Design review of a nanobody against a Synechococcales gibberellin regulated protein

The site on this gibberellin regulated protein from Synechococcales posed a problem of mixed chemistry. Aromatic rings and methionines lay among glutamines and charged residues, spread over helix, strand and loop. A binder had to cover the greasy surface without leaving nearby polar groups cut off from both water and a partner.

Target sequence: MNRLTLVLVLLAAGCLASGTARAQDYDMFPSKAAAEQRAKELKCSGVFAMGKDWMPCQNFEAYQKAVSKEK

Starting nanobody sequence: EVQLLESGGGEVQPGGSLRLSCAASGFTLSDYAMSWYRQAPGKQREWVSIIISSGATAYAESVKGRFTISRDNAKNTLYLQMSSLRAEDTAVYYCARPIGDSGIIYFDEDNQYWGQGTLVTVKP

Backbone model:
């Protein structure tokens, strides 16, 4: 019971961390402080609420402009 | 294959309403952030609204309070309900989905799948 058992254990642990499989939710943070840090990286100011999470910059339009410059 | 098909555009008088639809195929719409953009004649394409996987929404200031983004997961279709329409809302409207199935997704214009667009004309 080697690789198959290990894979099952990892998949169970991975299910708890499976939020990374949601490919559409970049730059959303559960804490305001994390979004503020991301805003510093993007060279924008402020944060705004998106559902239960926080995003960097004053609003989504400002965020889109900031992330476009980062690339 | 990812495909997006917009419909519901047309002519409308100021103050009128329209509902745009975006039929999605090749992916489960509710797993992705979905956006509406528009491009008026002679202008750059601009972001209008987004709905993320959780169902949270955001709007450009110019449309806030007048436009509503929504989705019907059973029909795999994104909607934009437009009301209190103005001449400056005249544009080709596009729906968009970020490129990428996992990992990092960018919400910028250069990394989107686009529909063909549907024309909305608000008479002067």
């Amino acid at each position: 019971m080697n690789r198959l058992t290990l894979v099952l254990v990892l998949l169970a642990a991975g299910c708890l961390a499976s939020g990374t499989a949601r490919a559409q939710d970049y730059d959303m943070f559960p804490s305001k402080a994390a979004a503020e840090q991301r805003a510093k990286e993007l060279k924008c100011s402020g944060v705004f609420a998106m559902g239960k999470d926080w995003m960097p910059c004053q609003n989504f339009e400002a965020y889109q402009k900031a992330v476009s410059k980062e690339k | 294959e990812v495909q997006l098909l917009e419909s519901g555009g047309g002519e409308v008088q100021p103050g009128g309403s329209l509902r745009l639809s975006c039929a999605a195929s090749g992916f489960t719409l509710s797993d992705y952030a979905m956006s509406w953009y528009r491009q008026a004649p002679g202008k750059q394409r601009e972001w209008v609204s987004i709905i993320i996987s959780s169902g949270a929404t955001a709007y450009a200031e110019s449309v806030k309070g007048r436009f509503t983004i929504s989705r019907d997961n059973a029909k795999n279709t994104l909607y934009l309900q437009m009301s209190s329409l103005r001449a400056e809302d005249t544009a080709v409207y596009y729906c968009a989905r970020p490129i990428g199935d996992s990992g990092i997704i960018y919400f910028d214009e250069d990394n989107q799948y686009w529909g063909q667009g549907t024309l909305v004309t608000v008479k002067p």

All structures and binding outcomes here were computed predictions, not experimental measurements. Residues were numbered sequentially along each chain, without an antibody numbering scheme. Each mutant was made from the working design, meaning the best design up to that point, and compared with it.

I104N, in the binder's CDR3, left the score about level. The isoleucine had rested against target Y26, whereas the asparagine only grazed target D25. Elsewhere, binder A33 gained a backbone hydrogen bond to target Y26, which may have offset the lost packing. The substitution was not kept.

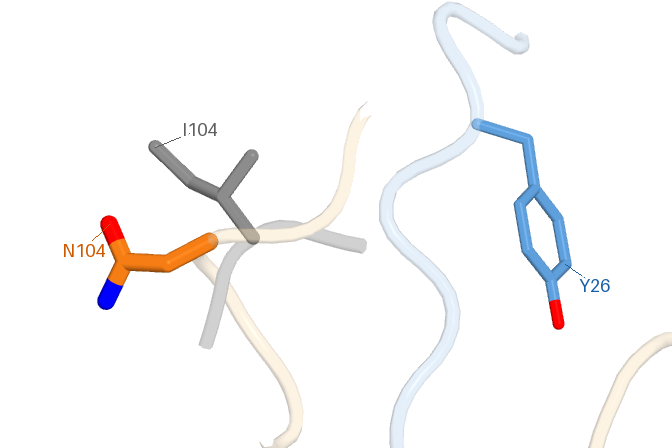
I104N beside target Y26, with the old side chain in gray, the new one in orange and the target in blue. Only one of the repeated predictions is pictured each time, with dashes for its possible hydrogen bonds; the text follows the consensus of the predictions, so the two can differ.

P98Y, also in CDR3, was superior by the score and became the working design. Proline had made no lasting contact, but tyrosine lay against target F60 and hydrogen-bonded to target Q64. The pose shifted, and binder E109 also came against Q64. Tyrosine probably suited this helical patch because it offered both a ring for the aromatic neighbor and a hydroxyl for the amide.

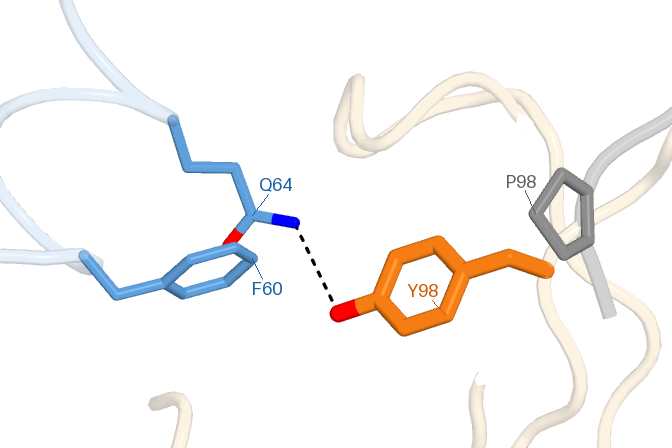
P98Y with target F60 and Q64.

The predicted effect of G103R in CDR3 was negative, so glycine stayed. The glycine had brushed target R22, and the arginine made only glancing contact with target L10 and D25. As the binder moved, its F107 lost packing with target M55 and a backbone hydrogen bond to target Q64, and its E109 also left Q64. The bulky side chain apparently disturbed the loop while adding little of its own.

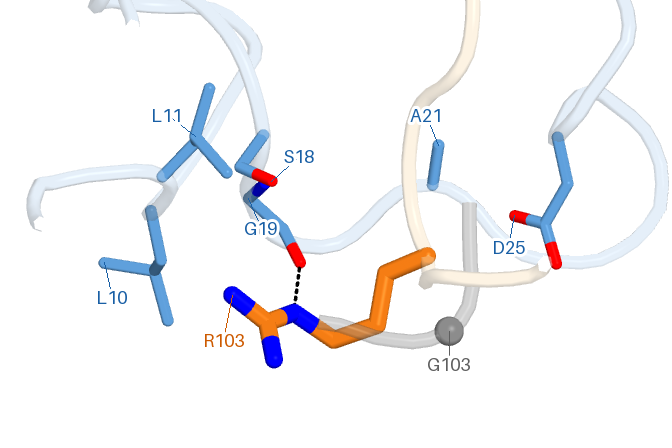
G103R, with the old binder laid onto the new pose, near target residues including L10 and D25.

Y98G was inferior by the score, and tyrosine was retained. Without a side chain, this CDR3 position lost both the packing on target F60 and the hydrogen bond to target Q64, and the binder adopted a different pose. The earlier gain therefore seemed to come from what tyrosine supplied, since merely being rid of proline was not enough.

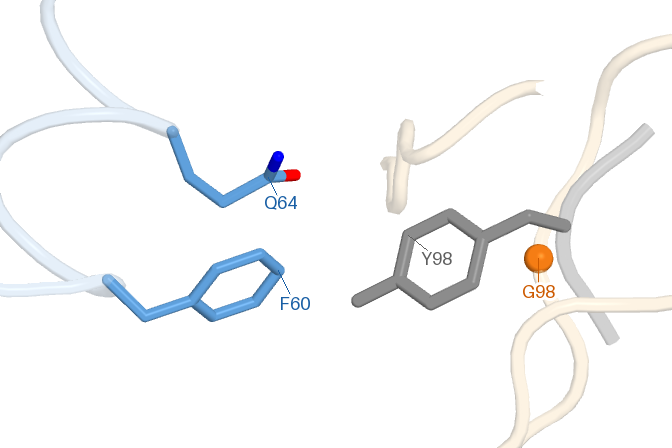
Y98G with target F60 and Q64.

I104M had a negative predicted effect and was dropped. Contact between this CDR3 residue and target Y26 gave way to a faint touch on target D25, and the pose shifted. Hydrophobic character alone evidently did not replace isoleucine. Asparagine had lost the same packing without penalty, though in an earlier design and with a new hydrogen bond elsewhere, so that loss was at most a partial explanation.

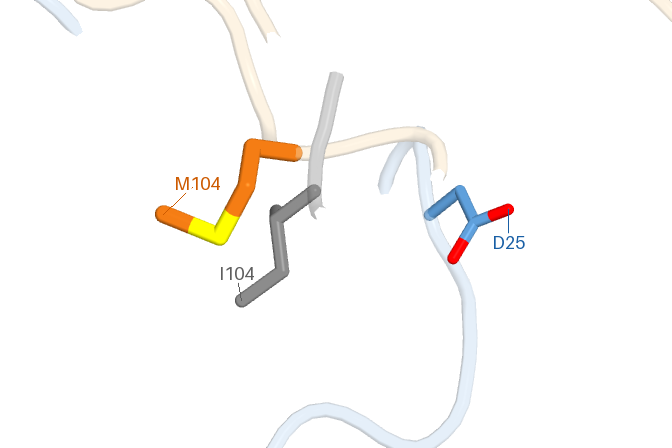
I104M near target D25, with the old binder laid onto the new pose.

With S53T, in CDR2, the predicted effect was positive, and the substitution was carried forward. Serine had scarcely reached target D25. Threonine packed against it and formed hydrogen bonds through both backbone and side chain, while binder I52 gained contact with the same aspartate. Threonine keeps serine's hydroxyl and adds a methyl group, which may have filled space and held the hydroxyl toward its partner.

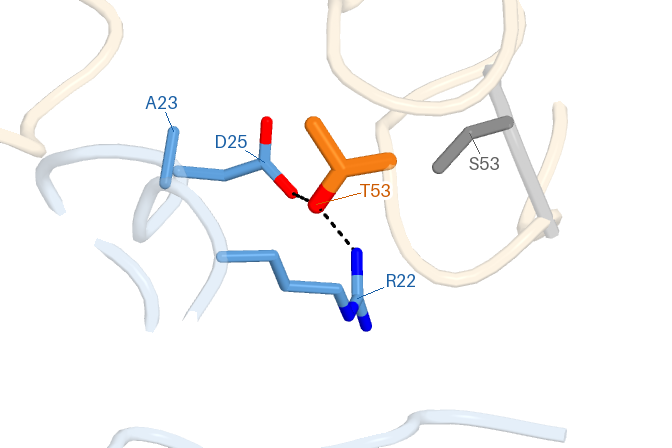
S53T with target R22, A23 and D25.

The neighboring CDR2 substitution I52V proved inferior by the score and was set aside. Valine touched target D25, M28 and M50, just as isoleucine had, so the contacts did not explain the result. Being one carbon smaller, it may simply have fitted less snugly against the methionines.

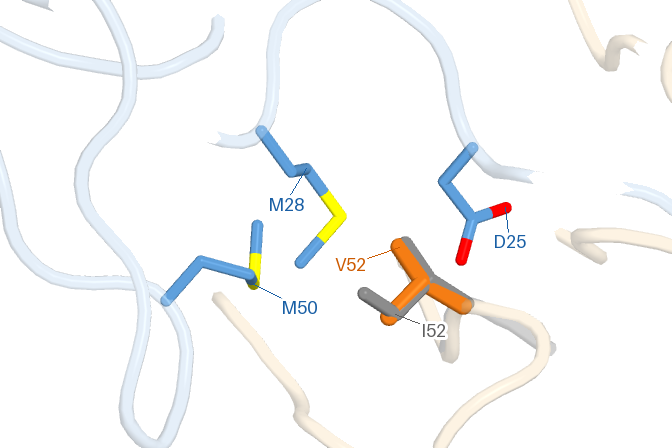
I52V with target D25, M28 and M50.

T53D was inferior to the working design by the score, so threonine remained in CDR2. The aspartate exchanged the interactions with target D25 for packing and a hydrogen bond with target Y26. Binder I52 lost target D25, binder G103 lost its main-chain pairing with target Q24, and binder I105 left target A23. Repulsion between the new carboxylate and D25 was a plausible cause of the shifted pose.

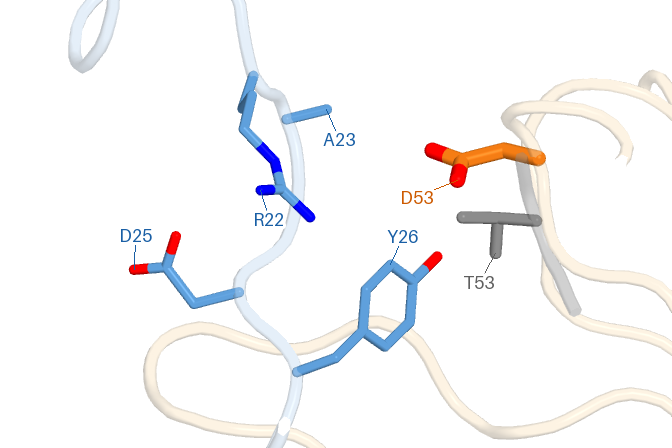
T53D with target R22, A23, D25 and Y26.

For S54L in CDR2, the predicted effect was strongly negative, and the mutant was discarded. Serine had only skimmed target D25, yet with leucine the binder could not be placed reliably on the target. No specific contact could therefore be blamed, although this part of the loop may have needed a small or polar residue.

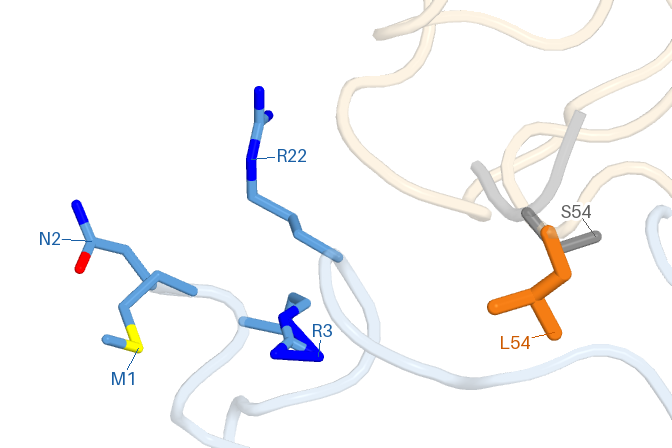
S54L with target M1, N2, R3 and R22.

F107N, in CDR3, was far inferior by the score and was not adopted. Phenylalanine had nestled among target D25, Y26, M55, F60 and Y63, with a backbone hydrogen bond to target Q64. Asparagine touched only target V67, and in the altered pose binder I52 lost its packing and binder T53 its hydrogen bonds with target D25. The ring seemed to be an anchor where the target's loop, strand and helix met, a role that a small polar amide was poorly suited to fill.

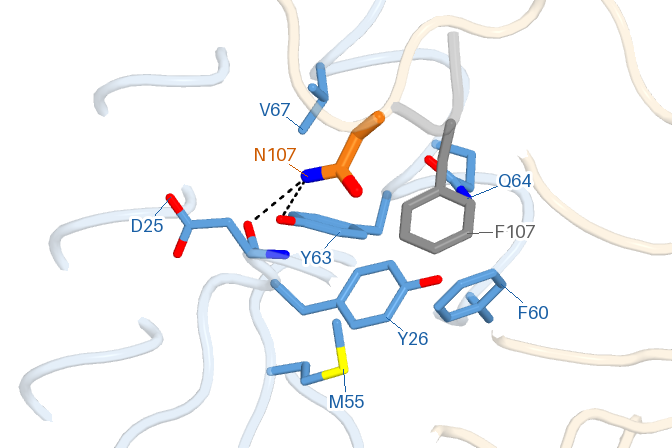
F107N among target D25, Y26, M55, F60, Y63, Q64 and V67.

D108N, in CDR3, had a positive predicted effect and joined the working design. The aspartate had formed a salt bridge with target K71 in the starting complex, but by this stage it only rested against target S68. Asparagine instead hydrogen-bonded to the backbone of target V67. Its amide can donate a hydrogen bond to a carbonyl, which a charged aspartate side chain cannot, and this probably accounted for the gain.

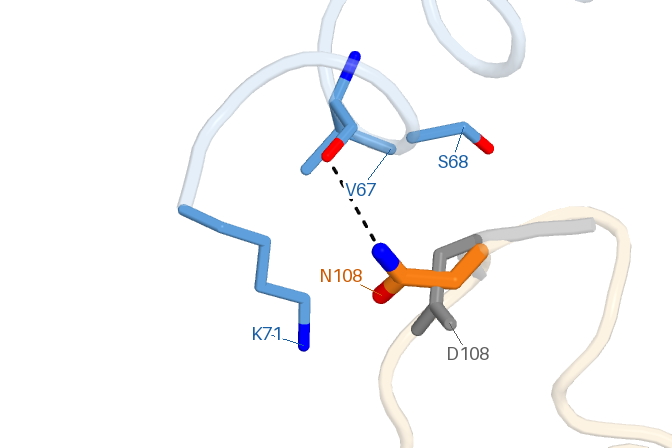
D108N with target V67, S68 and K71.

The predicted effect of D101E was essentially neutral, and aspartate stayed. Neither residue at this CDR3 position held a contact with the target, so lengthening the side chain while keeping its charge presumably changed little at the interface.

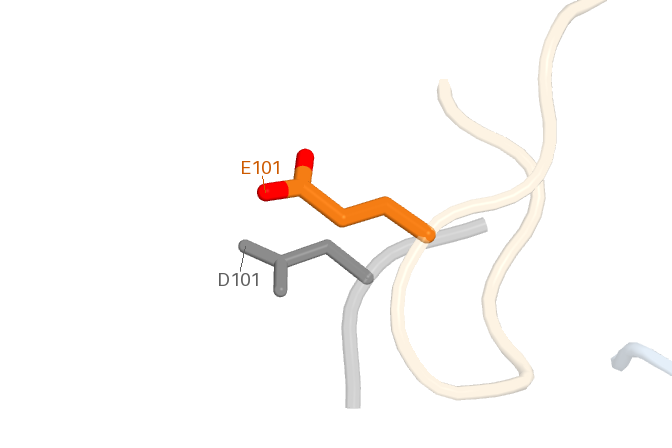
D101E, with no target residue close enough to be drawn.

By the score, the CDR3 mutant Y106I was greatly inferior, and it went no further. Tyrosine had lain against target Y26, whereas isoleucine found no stable partner. The binder moved, bringing its I105 onto target Y26 and its N108 onto target S68, but its I52 and T53 lost packing on target D25, along with the T53 backbone hydrogen bond. Contact between the aromatic rings may have helped to position the target loop for CDR2 as well.

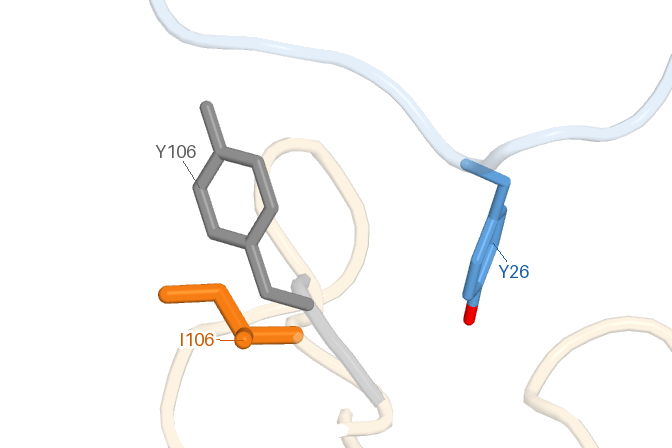
Y106I with target Y26.

S102G made no appreciable difference to the score and was not carried forward. Neither serine nor glycine engaged the target from this part of CDR3, which suggested that the hydroxyl contributed little.

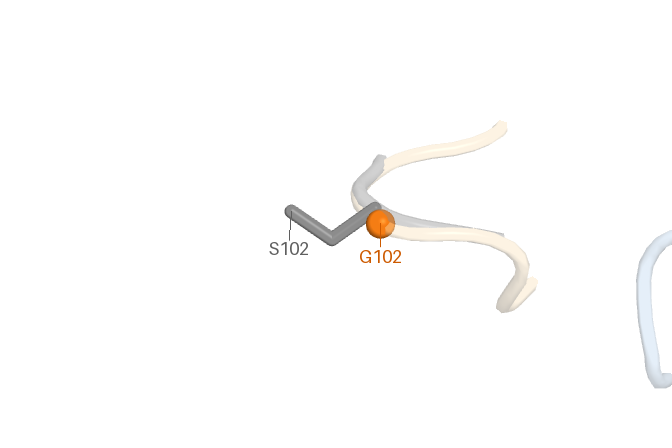
S102G, with no target residue close enough to be drawn.

I105V, in CDR3, gave a negative predicted effect, leaving isoleucine in place. Valine preserved the main-chain hydrogen bonds with target Q24 and Y26 but no longer packed against target A23. The backbone pairing thus survived the shorter side chain, and the penalty most likely reflected the loss of that small nonpolar contact.

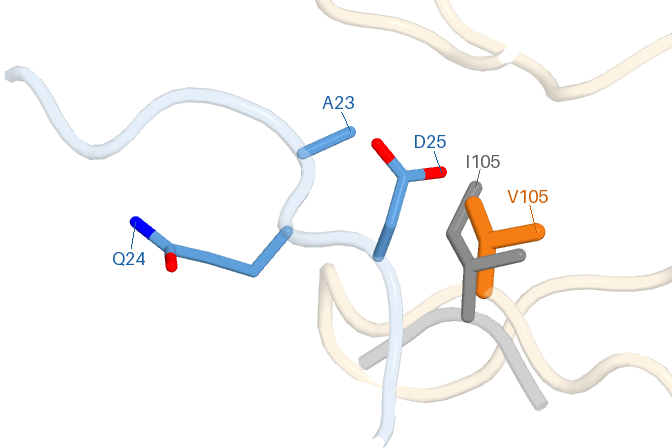
I105V with target A23, Q24 and D25.

N108E came out far inferior by the score, and asparagine was kept. Glutamate lost the hydrogen bond from CDR3 to the backbone of target V67 and found no steady replacement. In the shifted pose, binder T57 paired with the main chain of target G51, and binder A58 and Y98 gained packing on target F48 and F60, respectively. However, binder Y37 lost its hydrogen bond to target Q64, and binder I52 and T53 lost interactions with target D25. Both acids had now fared worse than asparagine, consistent with a preference for a neutral donor, and glutamate's extra length may have added to the disruption.

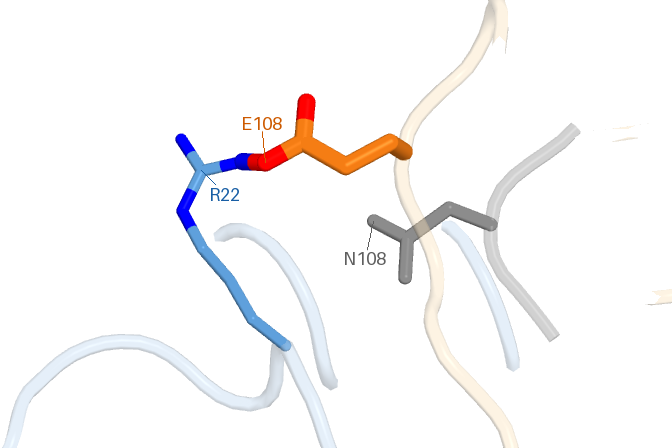
N108E with target R22, the old binder laid onto the new pose.

The best design overall was P98Y+S53T+D108N. It was far superior to the starting nanobody by the score, and its interface was predicted with confidence.

Final sequence: EVQLLESGGGEVQPGGSLRLSCAASGFTLSDYAMSWYRQAPGKQREWVSIIITSGATAYAESVKGRFTISRDNAKNTLYLQMSSLRAEDTAVYYCARYIGDSGIIYFNEDNQYWGQGTLVTVKP

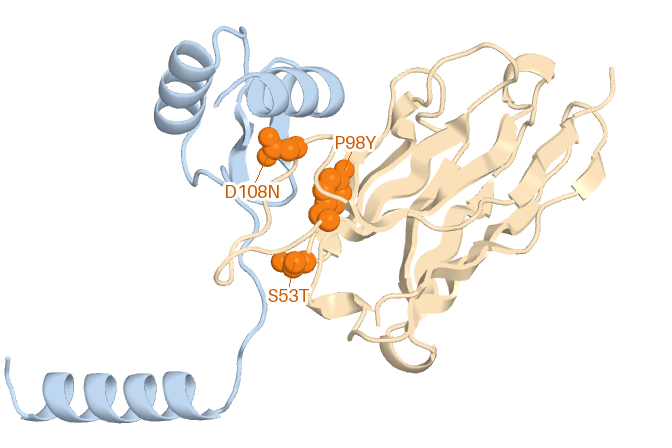
The whole final complex, with the target in pale blue, the binder in pale orange and the side chains of P98Y+S53T+D108N as orange spheres.

Taken together, the predictions favored a binder with an aromatic center. Binder F107 sat among target Y26, M28, M55, F60 and Y63, and binder Y106 added a ring against Y26. Around them, binder I52 and I105 were both better than valine, the first lying against target D25, M28 and M50 and the second against target A23. Binder W47 and I50 covered target F60, and binder A56 and A58 met target M50, although these positions were never varied.

At the polar margins, the predictions favored uncharged side chains able to donate hydrogen bonds: binder T53 for target D25, binder Y98 for target Q64, and binder N108 for the backbone of target V67. Y98 kept that hydrogen bond in the final model, alongside one from binder Y37, while its packing on target F60 did not persist. Main-chain pairing of binder G103 with target Q24, and of binder I105 with target Q24 and Y26, tied CDR3 to the target loop.

The predictions disfavored acids at binder positions 53 and 108, the loss of a ring at 98, 106 or 107, methionine at 104, and bulky replacements for S54 or G103, even though both had made little contact when they were changed. Conservative substitutions at binder positions 101 and 102 were tolerated without benefit. Several of the most damaging CDR3 substitutions also loosened the modelled hold of CDR2 on target D25, so the favored binder was one that kept both loops seated together.